Nanobody design against an HPt domain-containing protein from Flavobacteriia

Target, the HPt domain-containing protein (possibly a single domain of it): MEQPNLSLIKEIAGNDEDFQNSIFSILKKEFPIERDLYMENFGAQDLEKAADDVHKLKHKISLLGLPKGFEIATKYEKELRASNTELHDNFVEILNKIHVYLNN

Starting nanobody, numbered sequentially along the chain: QLQLVETGGGLVKPGGSLRLSCVVSGFNITNAFMAWVRQAPGKELEWVSSIEPNEGRGYYEDSVKGRFTISTDNAKNTLYLQMSSLKPEDTAVYYCARELLSGTLYDYWGQGTQVTVSS

In silico complex, binder last:
């Protein structure tokens, strides 16, 4: 079972620890806002806007080393645009893993 | 060393077409989010299009939807932007870039290629 990690961020930043920390700081700031917006749009049954939120969150899912989570989010975005919400719980599980990781 | 080199720009009449190429070395574009970003004279940088890893979905700024197509050739490690139905407002320097965060953060850039759409 995959878990969030910094492998890709470290590969991108190389030995530049300030850049690495800057990327992580952006993730900590933006992720909770984007997650809350997704939950709001989904709860309002605005599935097209919820799909747009999934699209934005996919970048962060990929950047935090979750290739299986990225595959699920990609499928979910497409399904949401066709009004299929079956993967909602799977997507929320991915978001919860990231939430825990960023707050530890 | 990372290098991104754009080609394919030029002068074209309104309604015409161009294909931009970006040859990448130093990393595998298959594993990256890649983007085209443009800067018109006197204007700020404007995101045009992005493509997801693994020859995935392309995303487009509203004004270019249906006219521009982003794609990759992974064997050549090359990113493309097929532009059609070009308009004078598409006149800009076009850059390819590696996209770290959707539309907002890029860590490597090409030198750019000039596209001019004029009668």
């Amino acid at each position: 079972m995959e878990q969030p990690n910094l492998s890709l961020i470290k590969e991108i930043a190389g030995n530049d620890e300030d850049f690495q920390n800057s990327i992580f700081s952006i993730l900590k700031k933006e992720f909770p806002i984007e997650r809350d917006l997704y939950m709001e749009n989904f709860g309002a049954q605005d599935l097209e806007k919820a799909a747009d939120d999934v699209h934005k969150l996919k970048h962060k899912i990929s950047l935090l080393g979750l290739p299986k989570g990225f595959e699920i989010a990609t499928k979910y975005e497409k399904e949401l645009r066709a009004s299929n919400t079956e993967l909602h719980d799977n997507f929320v599980e991915i978001l919860n893993k990231i939430h825990v990781y960023l707050n530890n | 060393q990372l290098q991104l080199v754009e080609t394919g720009g030029g002068l074209v009449k309104p309604g015409g077409s161009l294909r931009l190429s970006c040859v990448v070395s130093g990393f595998n574009i298959t594993n990256a989010f890649m983007a085209w970003v443009r800067q018109a004279p006197g204007k700020e940088l404007e995101w045009v299009s992005s493509i997801e890893p693994n020859e995935g979905r392309g995303y487009y700024e509203d004004s270019v939807k249906g006219r521009f197509t982003i794609s990759t050739d992974n064997a050549k490690n090359t990113l493309y932007l097929q532009m059609s139905s070009l308009k004078p407002e598409d006149t800009a320097v076009y850059y390819c870039a590696r996209e770290l965060l959707s539309g907002t953060l890029y860590d490597y850039w090409g030198q750019g290629t000039q596209v001019t759409v004029s009668s």

All structures and outcomes here were predicted by a model, and none was checked by experiment.

Trial 1. L100->G removed a CDR3 leucine side chain that rested on target I12. The predicted effect was negative, and the starting design remained the incumbent. The variant could not be placed reliably on the target. Glycine probably gave up hydrophobic contact and may also have loosened the loop.

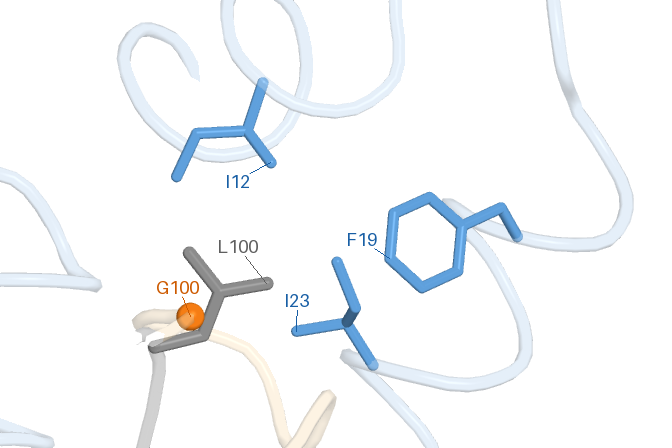
L100->G laid onto the earlier design's pose, with the old side chain gray, the new residue orange and target I12, F19 and I23 blue. Each close-up shows one of several predicted models, with close polar atoms joined by dashes; the discussion ignores those that don't recur across predictions.

Trial 2. I29->F + D107->K changed a CDR1 residue with no stable target contact and a CDR3 aspartate that grazed target I12 and F19. The modelled interaction got stronger, and this design became the incumbent. K107 packed against both residues, while F29 stayed off the interface. Binder F33 also gained target K58, and binder L100 gained target L63. Lysine's methylene chain plausibly suited the hydrophobic patch better than a short carboxylate, though neither swap was tested alone.

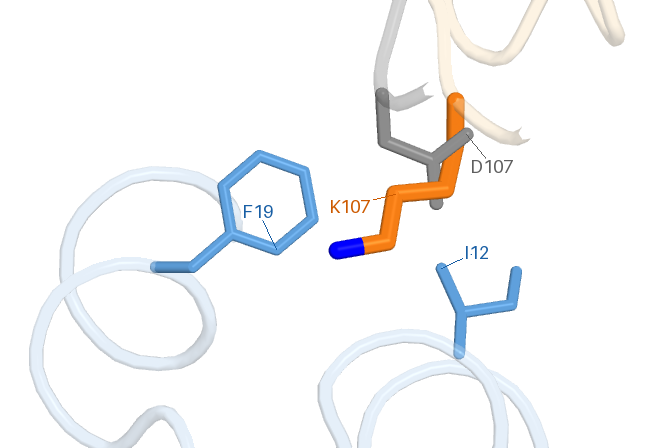
D107->K beside target I12 and F19.

Trial 3. S102->Q + L105->I altered CDR3, where the serine lay against target K56 and H59 and the leucine brushed target F19 and I23. The pair was expected to reduce affinity and was dropped. I105 packed against target F19, I23 and I26, but Q102 kept only H59. Glutamine may have been too long for its site, although the isoleucine could also have contributed.

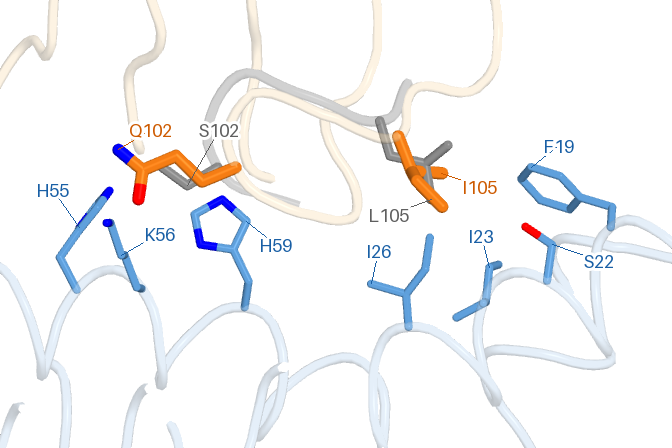
S102->Q + L105->I with target F19, I23, I26, K56 and H59.

Trial 4. E52->I replaced a CDR2 glutamate that formed a salt bridge with target K58, hydrogen-bonded to target T74, touched target F70 and sat near the like-charged target E77. The predicted effect was roughly neutral, so the incumbent stayed. I52 leaned on target H55, and binder L100 lost target L63. Binder E55 took over the bonds to K58 and T74, along with the proximity to E77, which probably explained why the swap was tolerated.

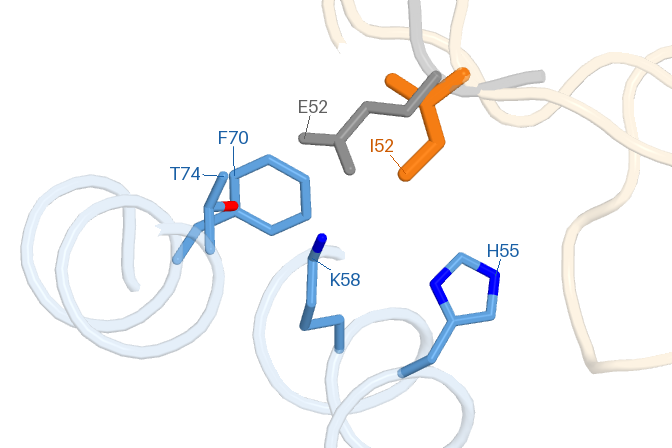
E52->I among target H55, K58, F70 and T74.

Trial 5. E52->D + Y108->F shortened the acid paired with target K58 and took the hydroxyl from a CDR3 tyrosine that skimmed target E11 and I12. The modelled interaction got weaker, and neither swap was kept. D52 held the salt bridge but lost target F70 and T74, F108 made no lasting contact, and binder L100 lost target L63. Both D52 and binder E55 lay near target E77, so thinner packing and added repulsion were plausible causes.

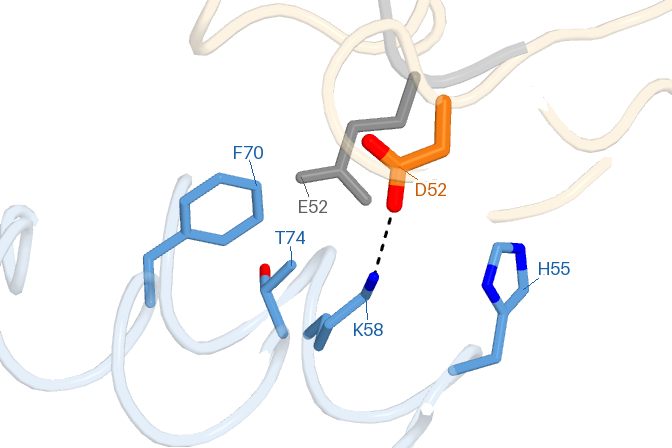
E52->D with target H55, K58, F70 and T74.

Trial 6. F33->H + R98->Y changed a CDR1 ring seated against target H55, K58, H59 and F70, and a CDR3 arginine in light contact with target L8 and I12. The predicted effect was strongly negative, and the incumbent stood. No dependable pose emerged. A smaller, more polar ring may have filled the F33 site poorly, but the tyrosine's share was unknown.

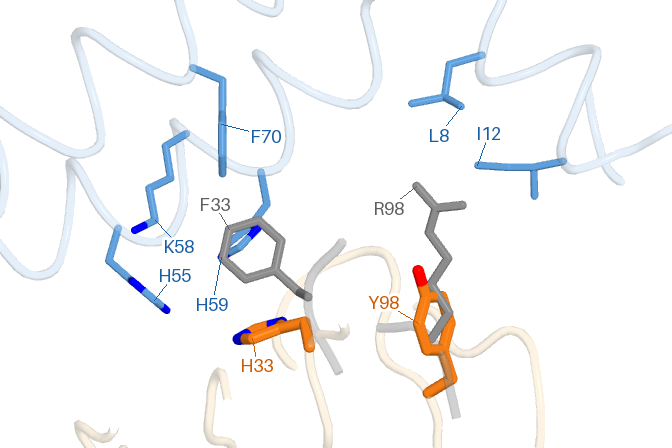
F33->H + R98->Y with target L8, I12, H55, K58, H59 and F70.

Trial 7. S102->A removed the hydroxyl from the CDR3 serine lying against target K56 and H59. This swap was expected to enhance affinity and joined the incumbent. A102 touched the same residues, so the contacts alone did not explain the gain. Possibly a methyl group fitted there without the cost of stripping water from a hydroxyl that had no partner on the target.

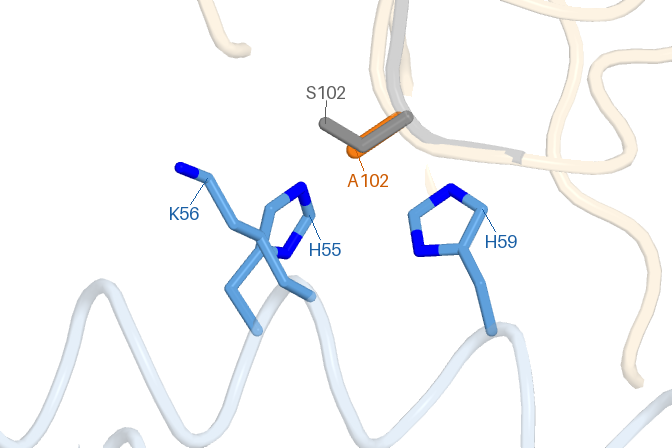
S102->A beside target H55, K56 and H59.

Trial 8. N31->D + L100->F changed a CDR1 asparagine that grazed target S62 and the CDR3 leucine, by then packed against target I12 and F19. The modelled interaction weakened, and both were discarded. D31 only brushed target F70, while F100 touched target L8, I12 and L63. Binder Y59 gained a hydrogen bond to target R81 but lost the one to target H55. Binder L105 gained target I23, A102 lost target K56, and E55 left target T74 and neared target E77. The larger ring may have shifted the binder at the expense of established contacts.

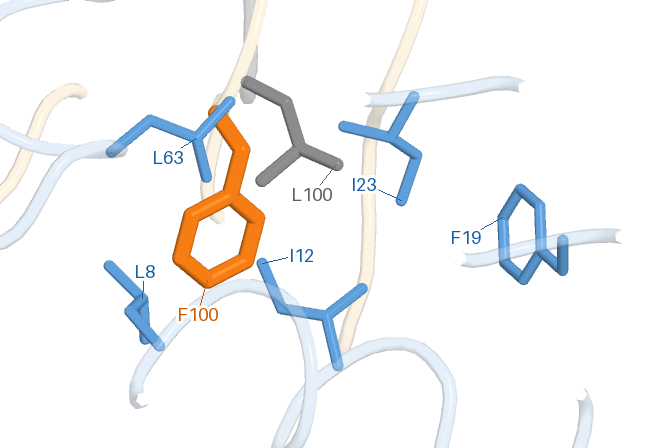
L100->F among target L8, I12, F19, I23 and L63.

Trial 9. Y59->L + L101->W replaced a CDR2 tyrosine hydrogen-bonded to target H55 and E77, and a CDR3 leucine resting on target K60. Together they were expected to reduce affinity sharply and were not kept. The model found no trustworthy placement. Leucine could not supply the tyrosine's hydrogen bonds, and tryptophan may have been too bulky, so either could have been responsible.

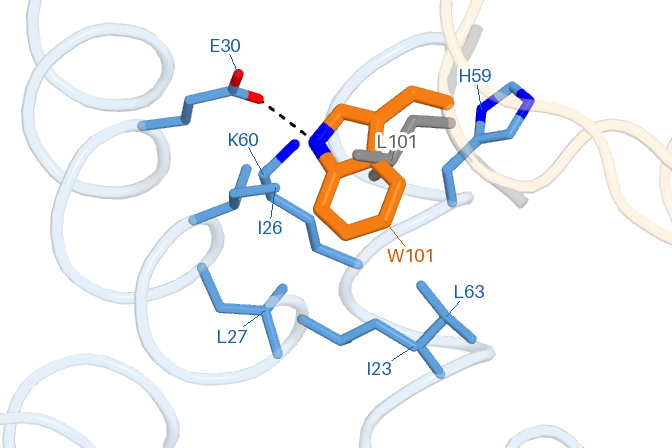
L101->W with target I23, I26, L27, E30, H59, K60 and L63.

Trial 10. A102->N put an amide in place of the methyl that met target K56 and H59. The predicted effect was negative, and alanine stayed. N102 kept both contacts, but binder E99 no longer packed against H59. As with glutamine earlier, the result suggested that this site had little use for a larger polar side chain.

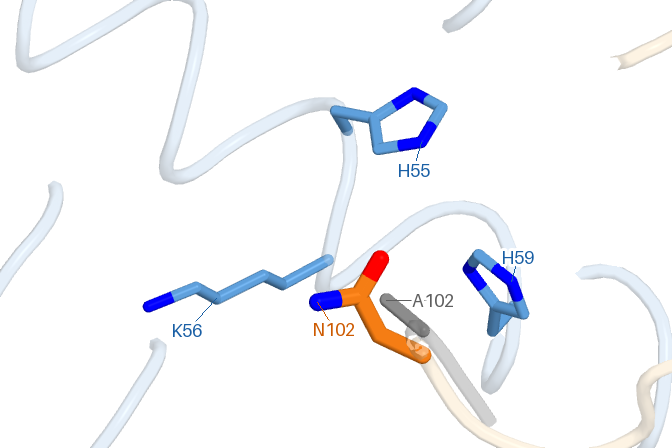
A102->N beside target H55, K56 and H59.

Trial 11. R57->K + L105->F changed a CDR2 arginine that lay against target R81 despite their like charges, and the leucine that skimmed target F19 and I23. The modelled interaction got weaker, leaving the incumbent in place. K57 stayed near R81 without packing against it, and binder E55 lost target T74. F105 reached target F19, I23 and I26. The losses in CDR2 may have outweighed that gain, or extra contact at 105 may have been no benefit.

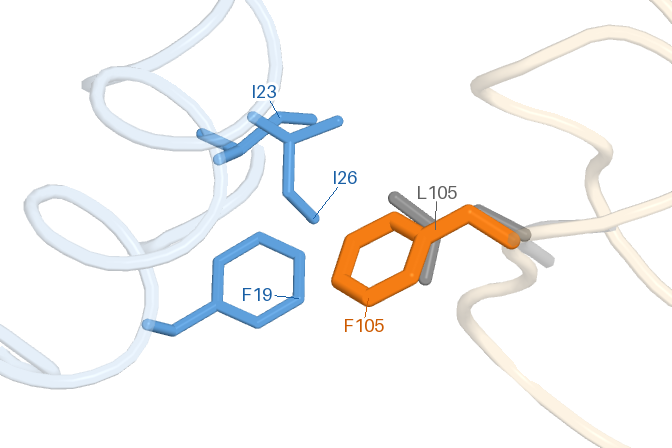
L105->F next to target F19, I23 and I26.

Trial 12. K107->Y introduced a ring where lysine packed against target I12 and F19. The predicted effect was strongly negative, and the swap was dropped. Y107 kept both contacts and added a hydrogen bond to the I12 backbone, while binder L100 lost F19. These changes did not account for so large a drop, though the rigid, bulky ring may have crowded CDR3.

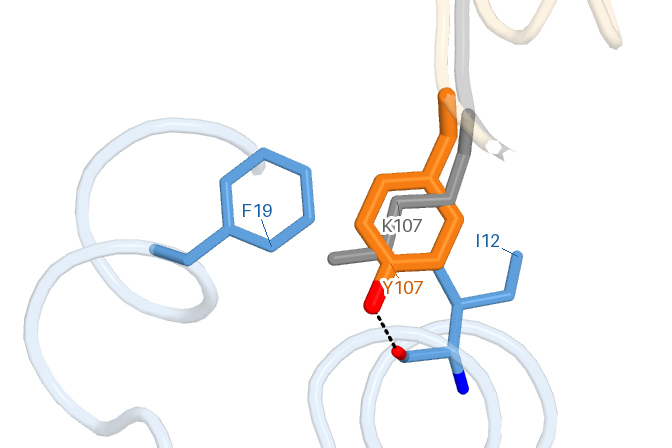
K107->Y beside target I12 and F19.

Trial 13. E52->M + R57->K replaced the glutamate bonded to target K58 and T74 and the arginine resting on target R81. This combination was expected to reduce affinity and was set aside. M52 touched only target F70, K57 still met R81, and binder A102 lost target K56. Binder E55 again took over the salt bridge, near target E77, but without the T74 hydrogen bond seen in trial 4. Incomplete compensation was one possible cause, and the lysine, shared with trial 11, another.

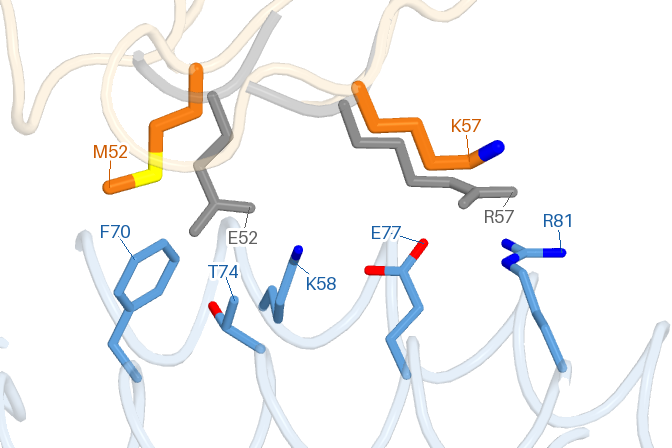
E52->M + R57->K with target K58, F70, T74, E77 and R81.

Trial 14. F33->T + K107->M removed the ring seated against target H55, K58, H59 and F70, and the lysine lying on target I12 and F19. The modelled interaction became much weaker, and the incumbent held. The pose was too uncertain to read contacts from. Threonine probably could not cover the surface that phenylalanine had, although methionine's effect was not separated.

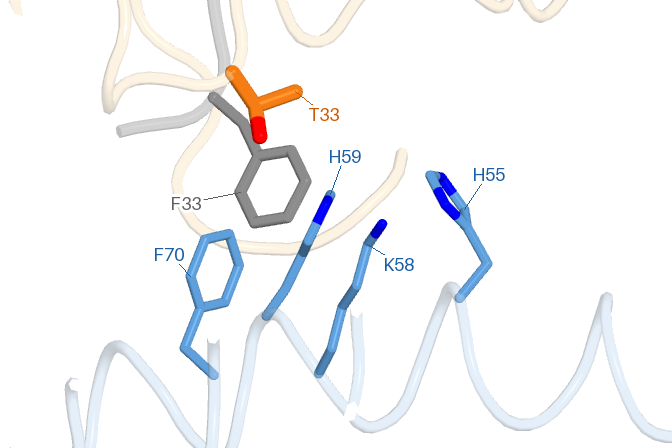
F33->T with target H55, K58, H59 and F70.

Trial 15. E99->N + L100->V shortened two CDR3 neighbours, a glutamate hydrogen-bonded to target H59 and the leucine on target I12 and F19. A large negative effect was predicted, and neither was carried forward. Both new residues made backbone hydrogen bonds to H59, and V100 moved to target I23 and L63. Binder L105 gained F19, but E55 lost target T74 and A102 lost target K56. The loop seemed to have resettled less favorably, with position 100 drawn away from I12.

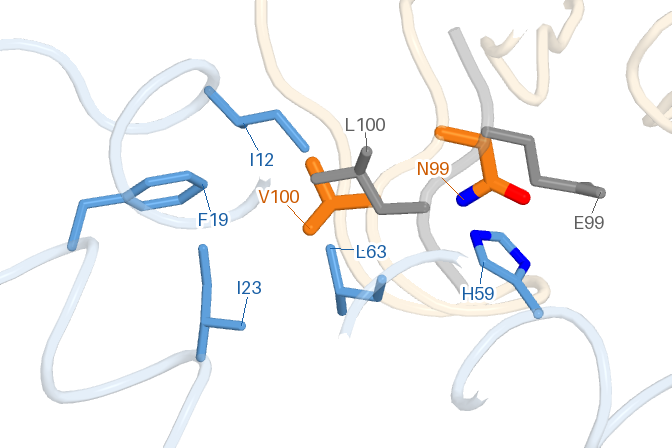
E99->N + L100->V among target I12, F19, I23, H59 and L63.

Trial 16. Y59->F deleted the hydroxyl of the CDR2 tyrosine that hydrogen-bonded to target H55 and E77. The modelled interaction got weaker, so tyrosine was retained. F59 still lay against H55, but both bonds were gone, and binder A102 came away from target K56 and H59. This single swap suggested that the hydroxyl helped position the binder beyond its own site.

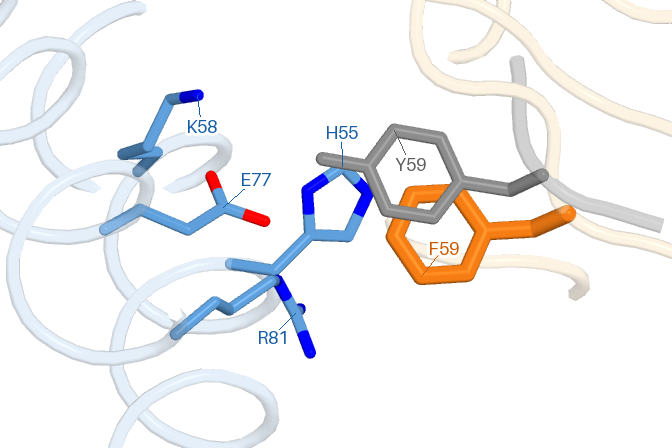
Y59->F with target H55, K58, E77 and R81.

Trial 17. F33->L + L100->F exchanged the ring on target H55, K58, H59 and F70 for leucine, and the leucine on target I12 and F19 for a ring. The pair was expected to reduce affinity greatly and was rejected. No reliable pose was found. F100 had appeared in a milder loss in trial 8, so the likelier reading was that position 33 needed phenylalanine's size and flat shape as well as its hydrophobicity.

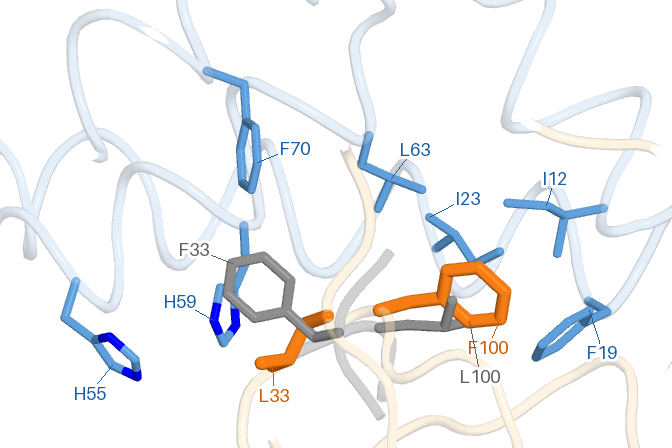
F33->L + L100->F with target I12, F19, H55, H59, L63 and F70.

Trial 18. E55->D + K107->T shortened a CDR2 glutamate resting on target T74 and the lysine against target I12 and F19. The predicted effect was positive, and this design became the incumbent. D55 only grazed T74, T107 kept F19 alone, and binder L100 lost F19, so the contacts did not explain the gain. Compact, uncharged threonine may have cost less to hold against the hydrophobic patch, but the credit could not be divided between the swaps.

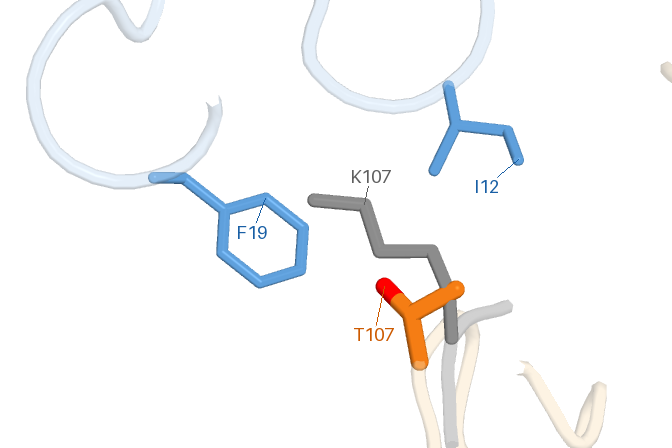
K107->T beside target I12 and F19.

The best design overall carried I29->F + E55->D + S102->A + D107->T relative to the start. Its modelled interaction was much stronger, and its interface was predicted with confidence.

Final nanobody: QLQLVETGGGLVKPGGSLRLSCVVSGFNFTNAFMAWVRQAPGKELEWVSSIEPNDGRGYYEDSVKGRFTISTDNAKNTLYLQMSSLKPEDTAVYYCARELLAGTLYTYWGQGTQVTVSS

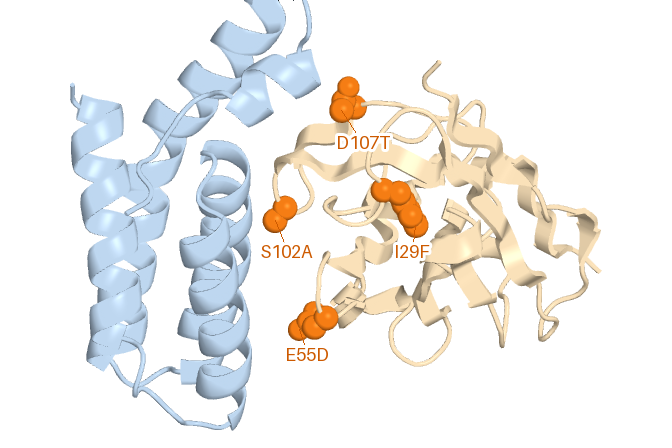
The final complex, with the target pale blue, the binder pale orange and side chains that differ from the start as orange spheres.

The predictions favored a binder with phenylalanine at 33, against target K58, H59 and F70, and tyrosine at 59, hydrogen-bonded to target H55 and E77. Every replacement of F33 went with a large predicted loss, though always beside a second swap. Target K58 was consistently paired with a CDR2 acid, normally E52, with E55 able to stand in.

In CDR3, the favored arrangement had E99 bonded to target H59, leucines at 100 and 101 on target I12 and K60, and a small nonpolar alanine at 102. At 107, threonine or lysine appeared in the improved designs, lying against target F19, while binder R98 and Y108 met target I12 in the final model. The predictions argued against glycine at 100, amides at 102, tyrosine at 107 and loss of the hydroxyl at 59. Added contacts alone were a poor guide, since several variants gained them and still had weaker modelled interactions.